The target is a nucleoside triphosphate pyrophosphatase from Hyphomicrobiales.

Target sequence: MSLWRLPEPLILASGSSVRRQLLTNAGIPVDVHPANIDERAIEKSASDLSPPQLAARLAHAKGEHVAQQFPSRVVLAADQTMACGDRVYHKPTDLAAAHAQITSLLGRTHELHAAIALFANGRCVFEGCETARLTMRDATPDFVGRYLDLAGEKVFTSVGGYQLEGIGVQLFEKIEGDYFTILGLPLLPLLKFLQSKQYVVA

Starting nanobody (VHH), numbered sequentially along the chain: EVQLVESGGGQVETGGSLRLSCQASGSISDLKIIAWFRQRPGKEREFVATIPSSGSSGTYGSSVKGRFTISRDNAKSTVYLQMNSLKPEDTAVYYCYARRTGDSSWGQGTQVTVSS

Predicted complex (target, then binder):
């Protein structure tokens, strides 16, 4: 017996293994179809958007692109942005950039904005964005170097240069917000909507 | 342990320029991280700039972006910080930082003073 009520799996318009795992662990079967859109072009054309607005815009664009290919399916897209003060952060491209990025966050609070857009019958039927606030502990550039030695290349797959579910937890003093939101998916609001539509058992 | 020696500090007027050098005791092409930090009076040490071993493009702290340029000369085992459009807020001791796996080093620092 499954809690998922539709005949076909949910389409996930994301290549994130973490988002896929969160959904499958929650009993939602998933078919992965990453969106093929120019995210940088969208970001440039939307330079006046706040970080959460940008995450929402990118999630919607990804979902719309994939939903056009699968108009009879339910399609979920997501995006996550990170900000601290006036600065928006991106995935680090190399070890020196990762070190600089994490060092700039020490002793400060940054925000993660995780957005979703859900499409049914080719139309957007739900949008959500949740925010988490994470405070990094006081530490030294030397500690960040030691962290990066242990974390390895996985740091390049995450916008903050860390993975909270692994040794990245050692970077933090305080975490405010939903664990799933931090990992890149506002799962609880999504589940509430899916239940309201009888896509998942209520 | 890599030994690092900074030079090029001094006094300069607002709007002026200085070029800092960091001489390493060995090859810098193998270093995982090489960076400049600074400590302003009464403040904690803060990130200024870094440059990857494989690239020519630096990463900069927000207060210096557009004004400072980091570069490297692997043949001379030297990293440079070109500081333009200097402000009184740039007054600090500037430190060179380098890291290999399991090992890191700081230089002794060089004083930069920007007068009004």
């Amino acid at each position: 017996m499954s809690l998922w009520r539709l005949p076909e799996p949910l389409i996930l318009a994301s290549g994130s293994s973490v988002r896929r795992q969160l959904l499958t662990n929650a009993g939602i079967p998933v078919d992965v179809h990453p969106a093929n859109i120019d995210e940088r072009a969208i970001e440039k054309s939307a330079s006046d958007l706040s970080p959460p607005q940008l995450a929402a815009r990118l999630a919607h664009a990804k979902g719309e692109h994939v939903a056009q290919q699968f108009p009879s399916r339910v399609v979920l897209a997501a995006d996550q942005t990170m900000a601290c003060g006036d600065r928006v952060y991106h995935k680090p491209t190399d070890l020196a950039a990762a070190h600089a990025q994490i060092t700039s966050l020490l002793g400060r609070t940054h925000e993660l904005h995780a957005a979703i857009a859900l499409f049914a019958n080719g139309r957007c039927v739900f949008e959500g964005c949740e925010t988490a606030r994470l405070t990094m502990r006081d530490a030294t550039p030397d500690f960040v170097g030691r962290y990066l030695d242990l974390a390895g290349e996985k740091v390049f797959t995450s916008v903050g240069g860390y993975q909270l579910e692994g040794i990245g937890v050692q970077l933090f003093e305080k975490i405010e917000g939903d664990y799933f939101t931090i990992l890149g998916l506002p799962l609880l609001p999504l589940l509430k909507f899916l239940q309201s539509k009888q896509y998942v058992v209520a | 342990e890599v030994q690092l020696v900074e030079s090029g500090g001094g006094q300069v007027e607002t709007g002026g320029s200085l070029r800092l050098s960091c001489q390493a005791s060995g090859s810098i092409s193998d270093l995982k991280i090489i960076a400049w930090f600074r400590q302003r009076p009464g403040k904690e040490r803060e990130f200024v700039a870094t440059i990857p071993s494989s690239g020519s493009s630096g990463t900069y702290g927000s207060s210096v972006k557009g004004r400072f340029t980091i570069s490297r000369d692997n043949a001379k085992s030297t990293v440079y910080l070109q500081m333009n459009s200097l402000k009184p807020e740039d007054t600090a001791v500037y430190y060179c930082y380098a890291r290999r796996t399991g090992d890191s080093s700081w230089g002794q620092g060089t004083q930069v003073t920007v007068s009004s």

Every structure described here, and every gain or loss in binding, is computed rather than measured.

The first variant mutates the binder's Tyr97 to Leu and Gly102 to Asn, both in CDR3. Predicted affinity decreases sharply. In the starting design, Tyr97 hydrogen-bonds to target Asp142, and the Gly102 backbone to target Asp149. Leucine lacks the hydroxyl for the former bond, but the variant cannot be placed reliably on the target, and neither mutation can be blamed alone. The starting sequence remains the working design.

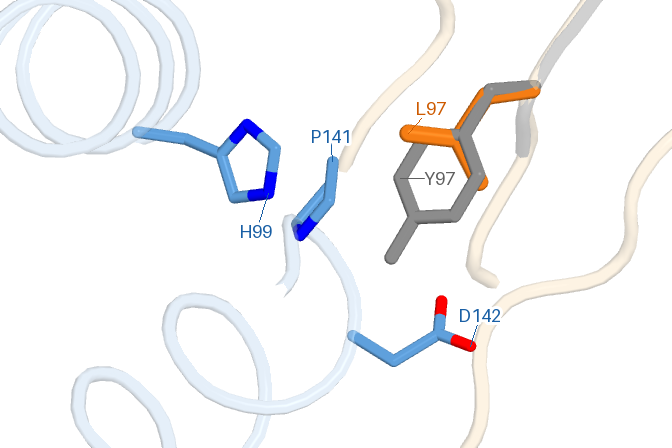
Binder Tyr97 (gray) to Leu (orange), laid onto the earlier design's pose, with target His99, Pro141 and Asp142 in blue. The close-ups each come from a single predicted structure, whose polar contacts are dashed; the discussion ignores those that don't recur across predictions.

Changing the binder's Thr50 to Leu in CDR2, together with Gly102 to Ala, is predicted to diminish binding greatly. Thr50 rests against target Ala96, where leucine may be too bulky. Alanine might also restrict the backbone that glycine presents to target Asp149. Both ideas are inferences, since the new contacts are uncertain.

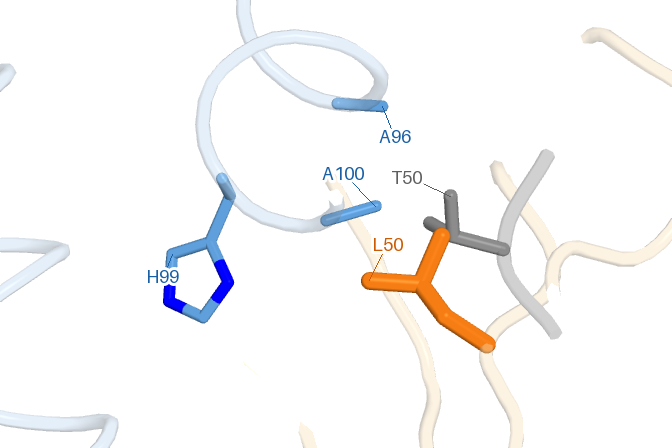
Binder Thr50 to Leu, with target Ala96, His99 and Ala100.

A single CDR3 mutation, Arg99 to Asn, brings a large decrease in predicted affinity. The binder's arginine lies along target Gly145 and Arg146, hydrogen-bonds to the Gly145 backbone and forms a salt bridge with target Asp149. No dependable complex emerges for the variant, but asparagine, although polar, is probably too short to span this stretch of helix.

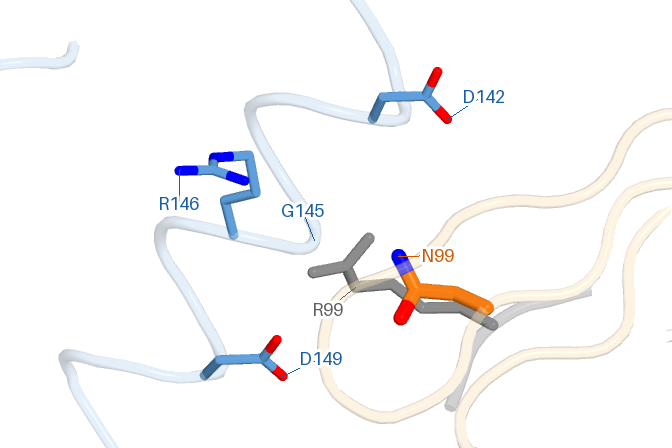
Binder Arg99 to Asn, overlaid on the earlier pose, with target Asp142, Gly145, Arg146 and Asp149.

Next, the binder takes Pro52 to Thr in CDR2 and Ser104 to Glu in CDR3. Predicted affinity falls steeply. Pro52 sits against target Asp94, and Ser104 hydrogen-bonds to target Asp142. The variant's geometry is unresolved, though glutamate could bring like charges together, and losing proline could loosen CDR2.

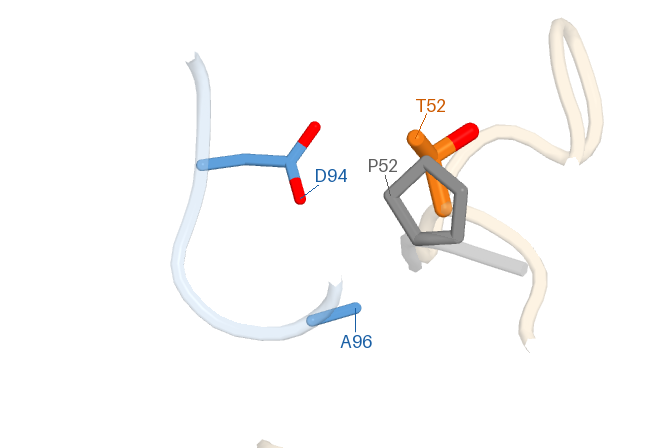
Binder Pro52 to Thr, superimposed on the earlier pose, with target Asp94 and Ala96.

Pairing Ile33 to Leu in CDR1 with Gly102 to Thr in CDR3 strongly diminishes predicted binding. The binder's Ile33 touches target His99, and leucine offers the same volume with different branching. There are no trustworthy new contacts to compare. Every replacement of Gly102 so far accompanies a large loss, which suggests a need for its flexibility, but each has come with another mutation.

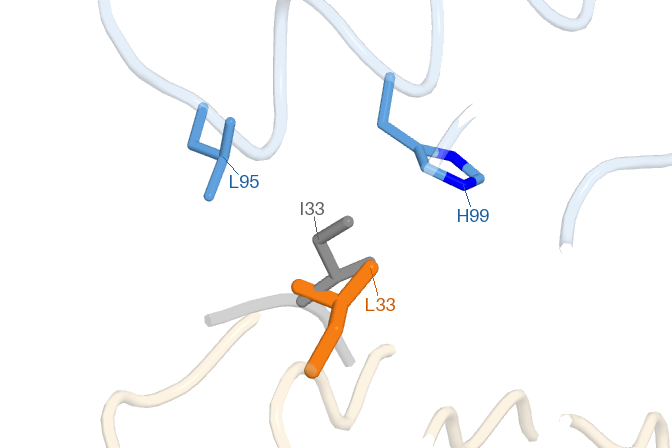
Binder Ile33 to Leu, beside target Leu95 and His99.

With Ile51 to Leu in CDR2 and Tyr97 to His in CDR3, predicted affinity decreases greatly. The binder's Ile51 only grazes target Ala96, so its role may be to support the loop. Histidine is shorter than tyrosine and might not reach target Asp142. The variant has no well-defined binding position, and either change could be responsible.

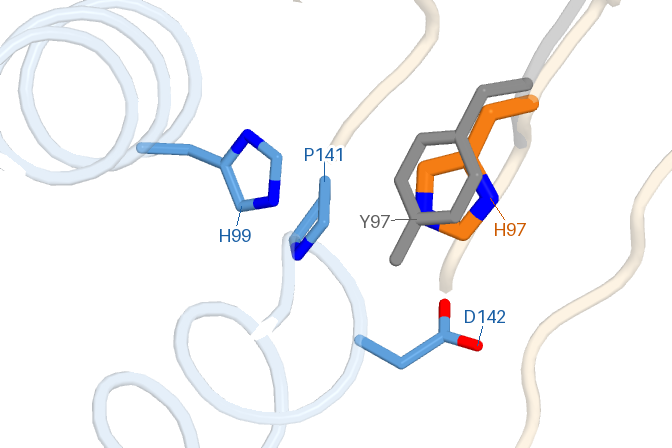
Binder Tyr97 to His, with target His99, Pro141 and Asp142.

On its own, the binder mutation Thr50 to Val is predicted to diminish binding severely. Valine nearly matches threonine in shape, with a methyl in place of the hydroxyl. The original contact with target Ala96 does not explain so large a loss, and the new arrangement is unclear. Perhaps the hydroxyl helps organize the binder; bulk alone cannot account for both substitutions tried here.

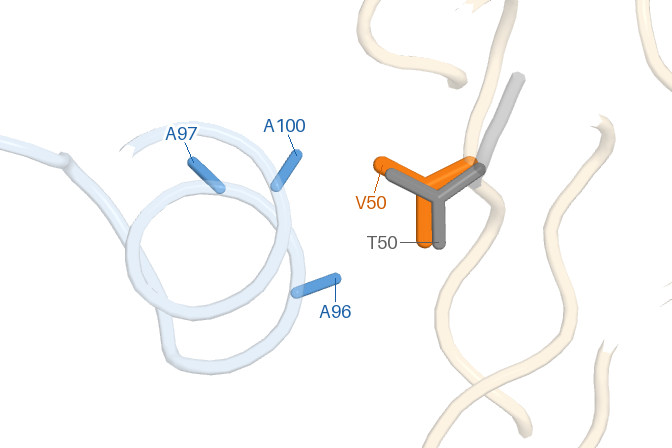
Binder Thr50 to Val, with target Ala96, Ala97 and Ala100.

Another variant combines Ser53 to Gln and Ser56 to Gly in the binder's CDR2. Predicted affinity increases. Neither position makes a persistent contact with the target before or after, so direct contacts leave the gain unexplained, although a change in loop conformation is possible. Both mutations are carried forward into the working design.

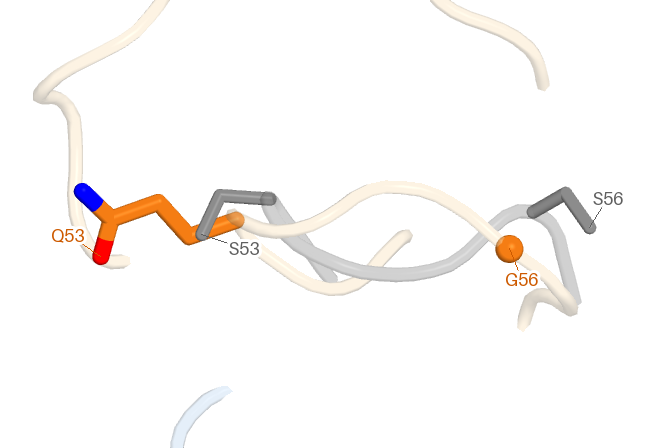
Binder Ser53 to Gln and Ser56 to Gly, with no target residue near enough to be drawn.

On this background, Thr59 to Ile in CDR2 plus Tyr97 to Lys in CDR3 sharply decreases predicted affinity. The binder's Thr59 only brushes target Ala97 and Ala100, while its Tyr97 now leans on target His99. A flexible, charged lysine may be a poor substitute for that ring, but the variant's placement is too uncertain to tell. Neither mutation is kept.

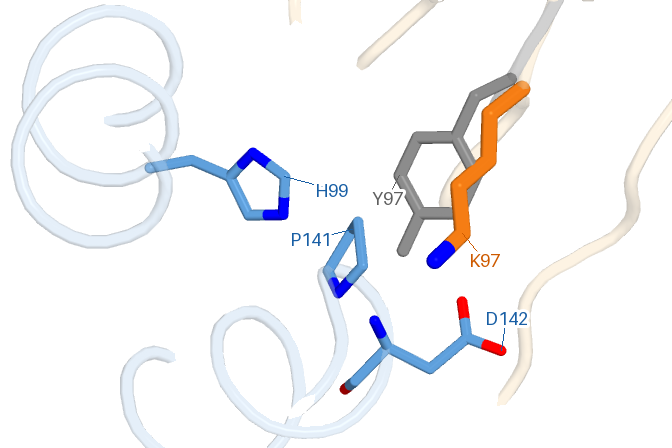
Binder Tyr97 to Lys, laid onto the earlier pose, with target His99, Pro141 and Asp142.

Mutating the binder's Thr50 to Leu and Pro52 to His is predicted to diminish binding substantially. In the working design, these residues meet target Ala96 and Asp94, respectively, where a loop leads into a helix. The variant removes both the threonine hydroxyl and the rigid proline ring, which may disturb the fit of CDR2. Its own contacts cannot be assigned.

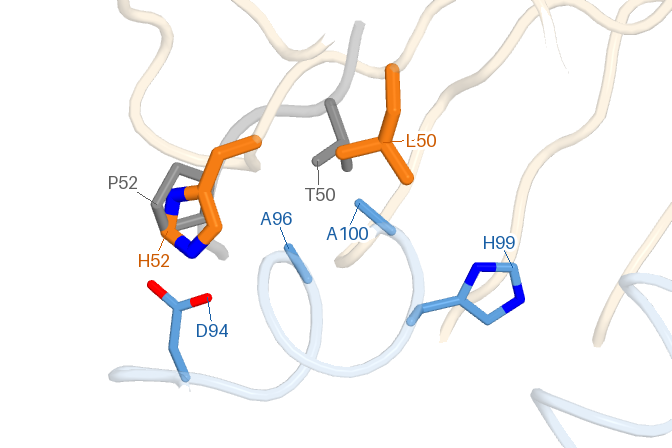
Binder Thr50 to Leu and Pro52 to His, with target Asp94, Ala96, His99 and Ala100.

When the binder carries Ile33 to Leu and Arg99 to Thr, predicted affinity drops far below that of the working design. There, Ile33 nestles against target Leu95 and His99, while Arg99 extends to target Asp149. The modelled complex is unreliable, but threonine plausibly lacks reach, as asparagine does. The leucine's share of the loss is unknown.

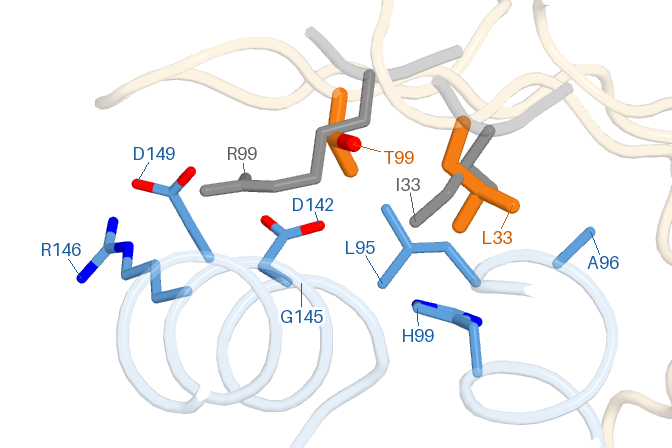
Binder Arg99 to Thr and Ile33 to Leu, with target residues including Leu95, His99, Gly145, Arg146 and Asp149.

The CDR2 pair Pro52 to Ile and Thr59 to Ser greatly diminishes predicted binding. It replaces the proline beside target Asp94 and trims a side chain that lightly touches target Ala97 and Ala100. No clear docking arrangement results. Polar, aromatic and aliphatic replacements of the binder's Pro52 all accompany large losses, consistent with a role for its rigidity, although none is tested alone.

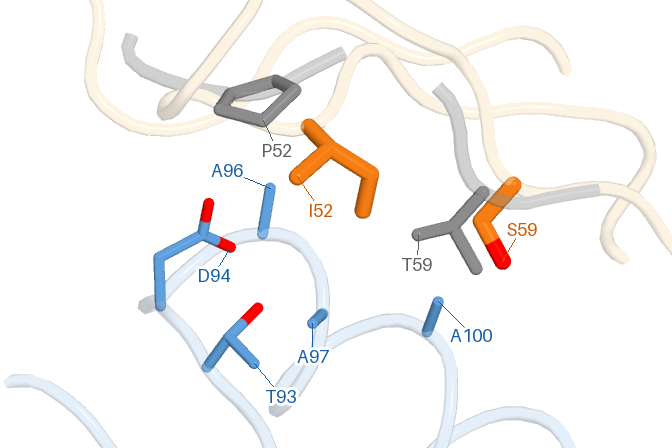
Binder Pro52 to Ile and Thr59 to Ser, with target Thr93, Asp94, Ala96, Ala97 and Ala100.

In CDR1, Lys32 to Ile with Ile33 to Val produces a steep decrease in predicted affinity. Both original binder residues contact target Leu95, and Ile33 also meets target His99. The replacements are hydrophobic but smaller, and may cover this surface less well. Where they would actually sit is unresolved.

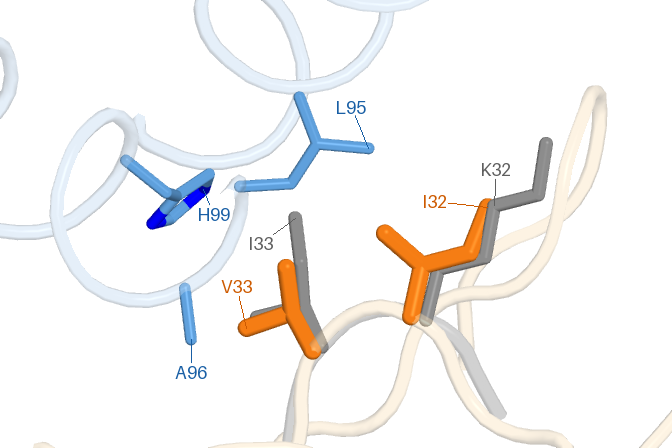
Binder Ile33 to Val and Lys32 to Ile, near target Leu95, Ala96 and His99.

At the same binder positions, Lys32 to Phe and Ile33 to Gln are predicted to diminish binding sharply. A rigid ring replaces the flexible chain next to target Leu95, and a polar amide replaces the hydrocarbon against target Leu95 and His99. With no credible bound structure, we can only infer that this patch is sensitive to shape, polarity or the loss of lysine's charge.

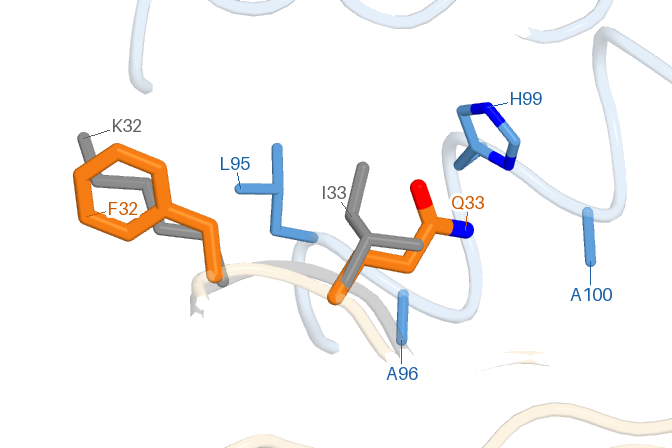
Binder Ile33 to Gln and Lys32 to Phe, overlaid on the earlier pose, with target Leu95, Ala96, His99 and Ala100.

Changing only the binder's Arg99 to Leu decreases predicted affinity, though less drastically. Leucine still touches target Gly145 but loses the hydrogen bond to its backbone, the packing against target Arg146 and the salt bridge to target Asp149. Elsewhere, binder Lys32 gains a salt bridge to that aspartate, binder Phe37 meets target His99, and binder Trp106 hydrogen-bonds to target Asp142. These gains apparently fall short of compensating, and the working design is unchanged.

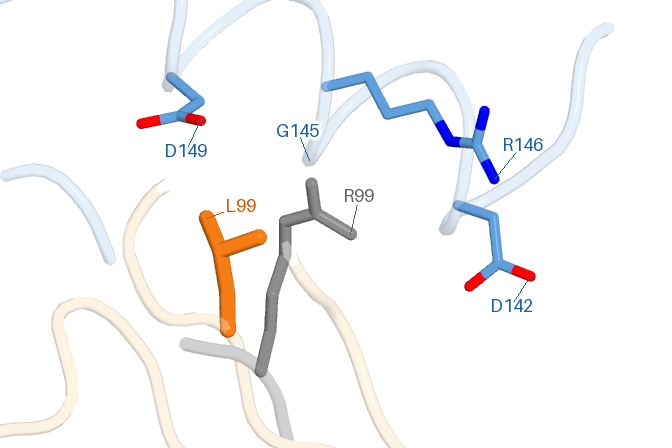
Binder Arg99 to Leu, with target Asp142, Gly145, Arg146 and Asp149.

The binder mutation Arg99 to Tyr is predicted to boost binding. Tyrosine lies against target Gly145, Arg146 and Asp149, hydrogen-bonding to the backbone of Gly145 and Arg146 as well as to Asp149. It seems to preserve arginine's reach and polar bonding without putting a positive charge beside target Arg146. The salt bridge to Asp149 passes to binder Lys32, while binder Tyr97 gains packing with target Pro141 and a hydrogen bond to its backbone. The backbone of binder Gly102 gives up its bond to Asp149 and now bonds to Arg146. This mutation joins the working design.

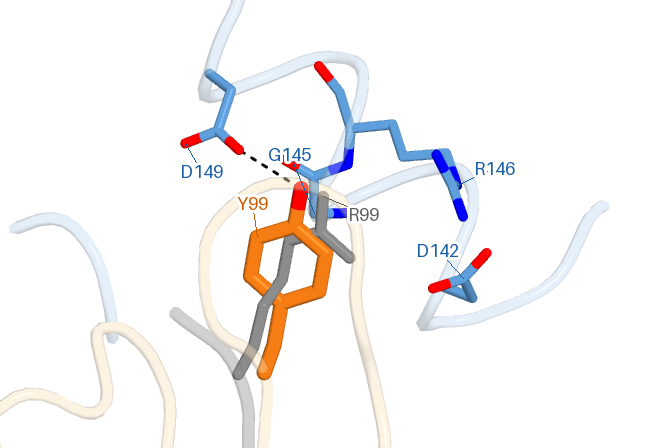
Binder Arg99 to Tyr, with target Asp142, Gly145, Arg146 and Asp149.

The best design overall carries Ser53 to Gln, Ser56 to Gly and Arg99 to Tyr. Its predicted affinity is far higher than that of the starting nanobody, although the interface is modelled with only moderate confidence.

Final sequence: EVQLVESGGGQVETGGSLRLSCQASGSISDLKIIAWFRQRPGKEREFVATIPQSGGSGTYGSSVKGRFTISRDNAKSTVYLQMNSLKPEDTAVYYCYAYRTGDSSWGQGTQVTVSS

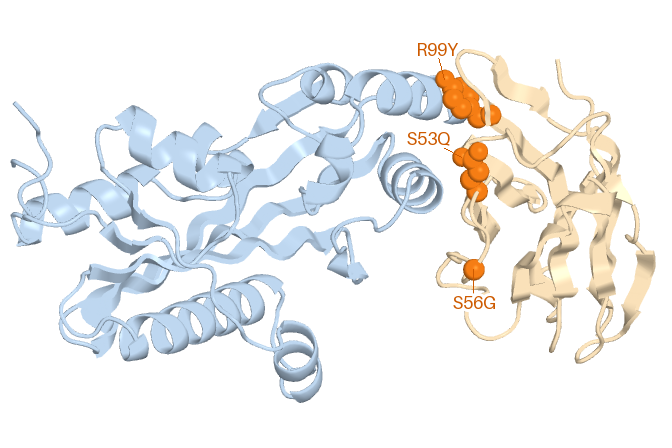
The whole final complex, with the target pale blue, the binder pale orange and the side chains that differ from the start as orange spheres.

For this target, the predictions favor a long, hydrogen-bonding side chain at binder position 99, facing the helix that bears target Gly145, Arg146 and Asp149. Tyrosine does best among those tried, followed by arginine, while leucine and especially the short, polar asparagine fare worse. Around it, the favored binder keeps Lys32 to pair with target Asp149, aromatic Tyr97 against target Pro141, small polar Ser104 at target Asp142, and Gly102 for a backbone hydrogen bond.

On the other part of the site, the predictions favor hydrophobic binder Ile33 against target Leu95 and His99, binder Thr50 with its hydroxyl at target Ala96, and rigid binder Pro52 beside target Asp94. The framework aromatics also carry the interface, though they are never varied: Phe37 meets target Thr103 and Pro141, Phe47 meets target Ala100, and Trp106 meets target Pro141. Binder Gln53 and Gly56 are favored as a pair, without lasting target contact.

The changes most clearly disfavored are shortening the binder's side chain at position 99 and replacing its Thr50 with valine. Substitutions at binder positions 32, 33, 52, 97 and 102, and an acidic residue at 104, also look best avoided, with the caution that those predictions come only from paired mutations.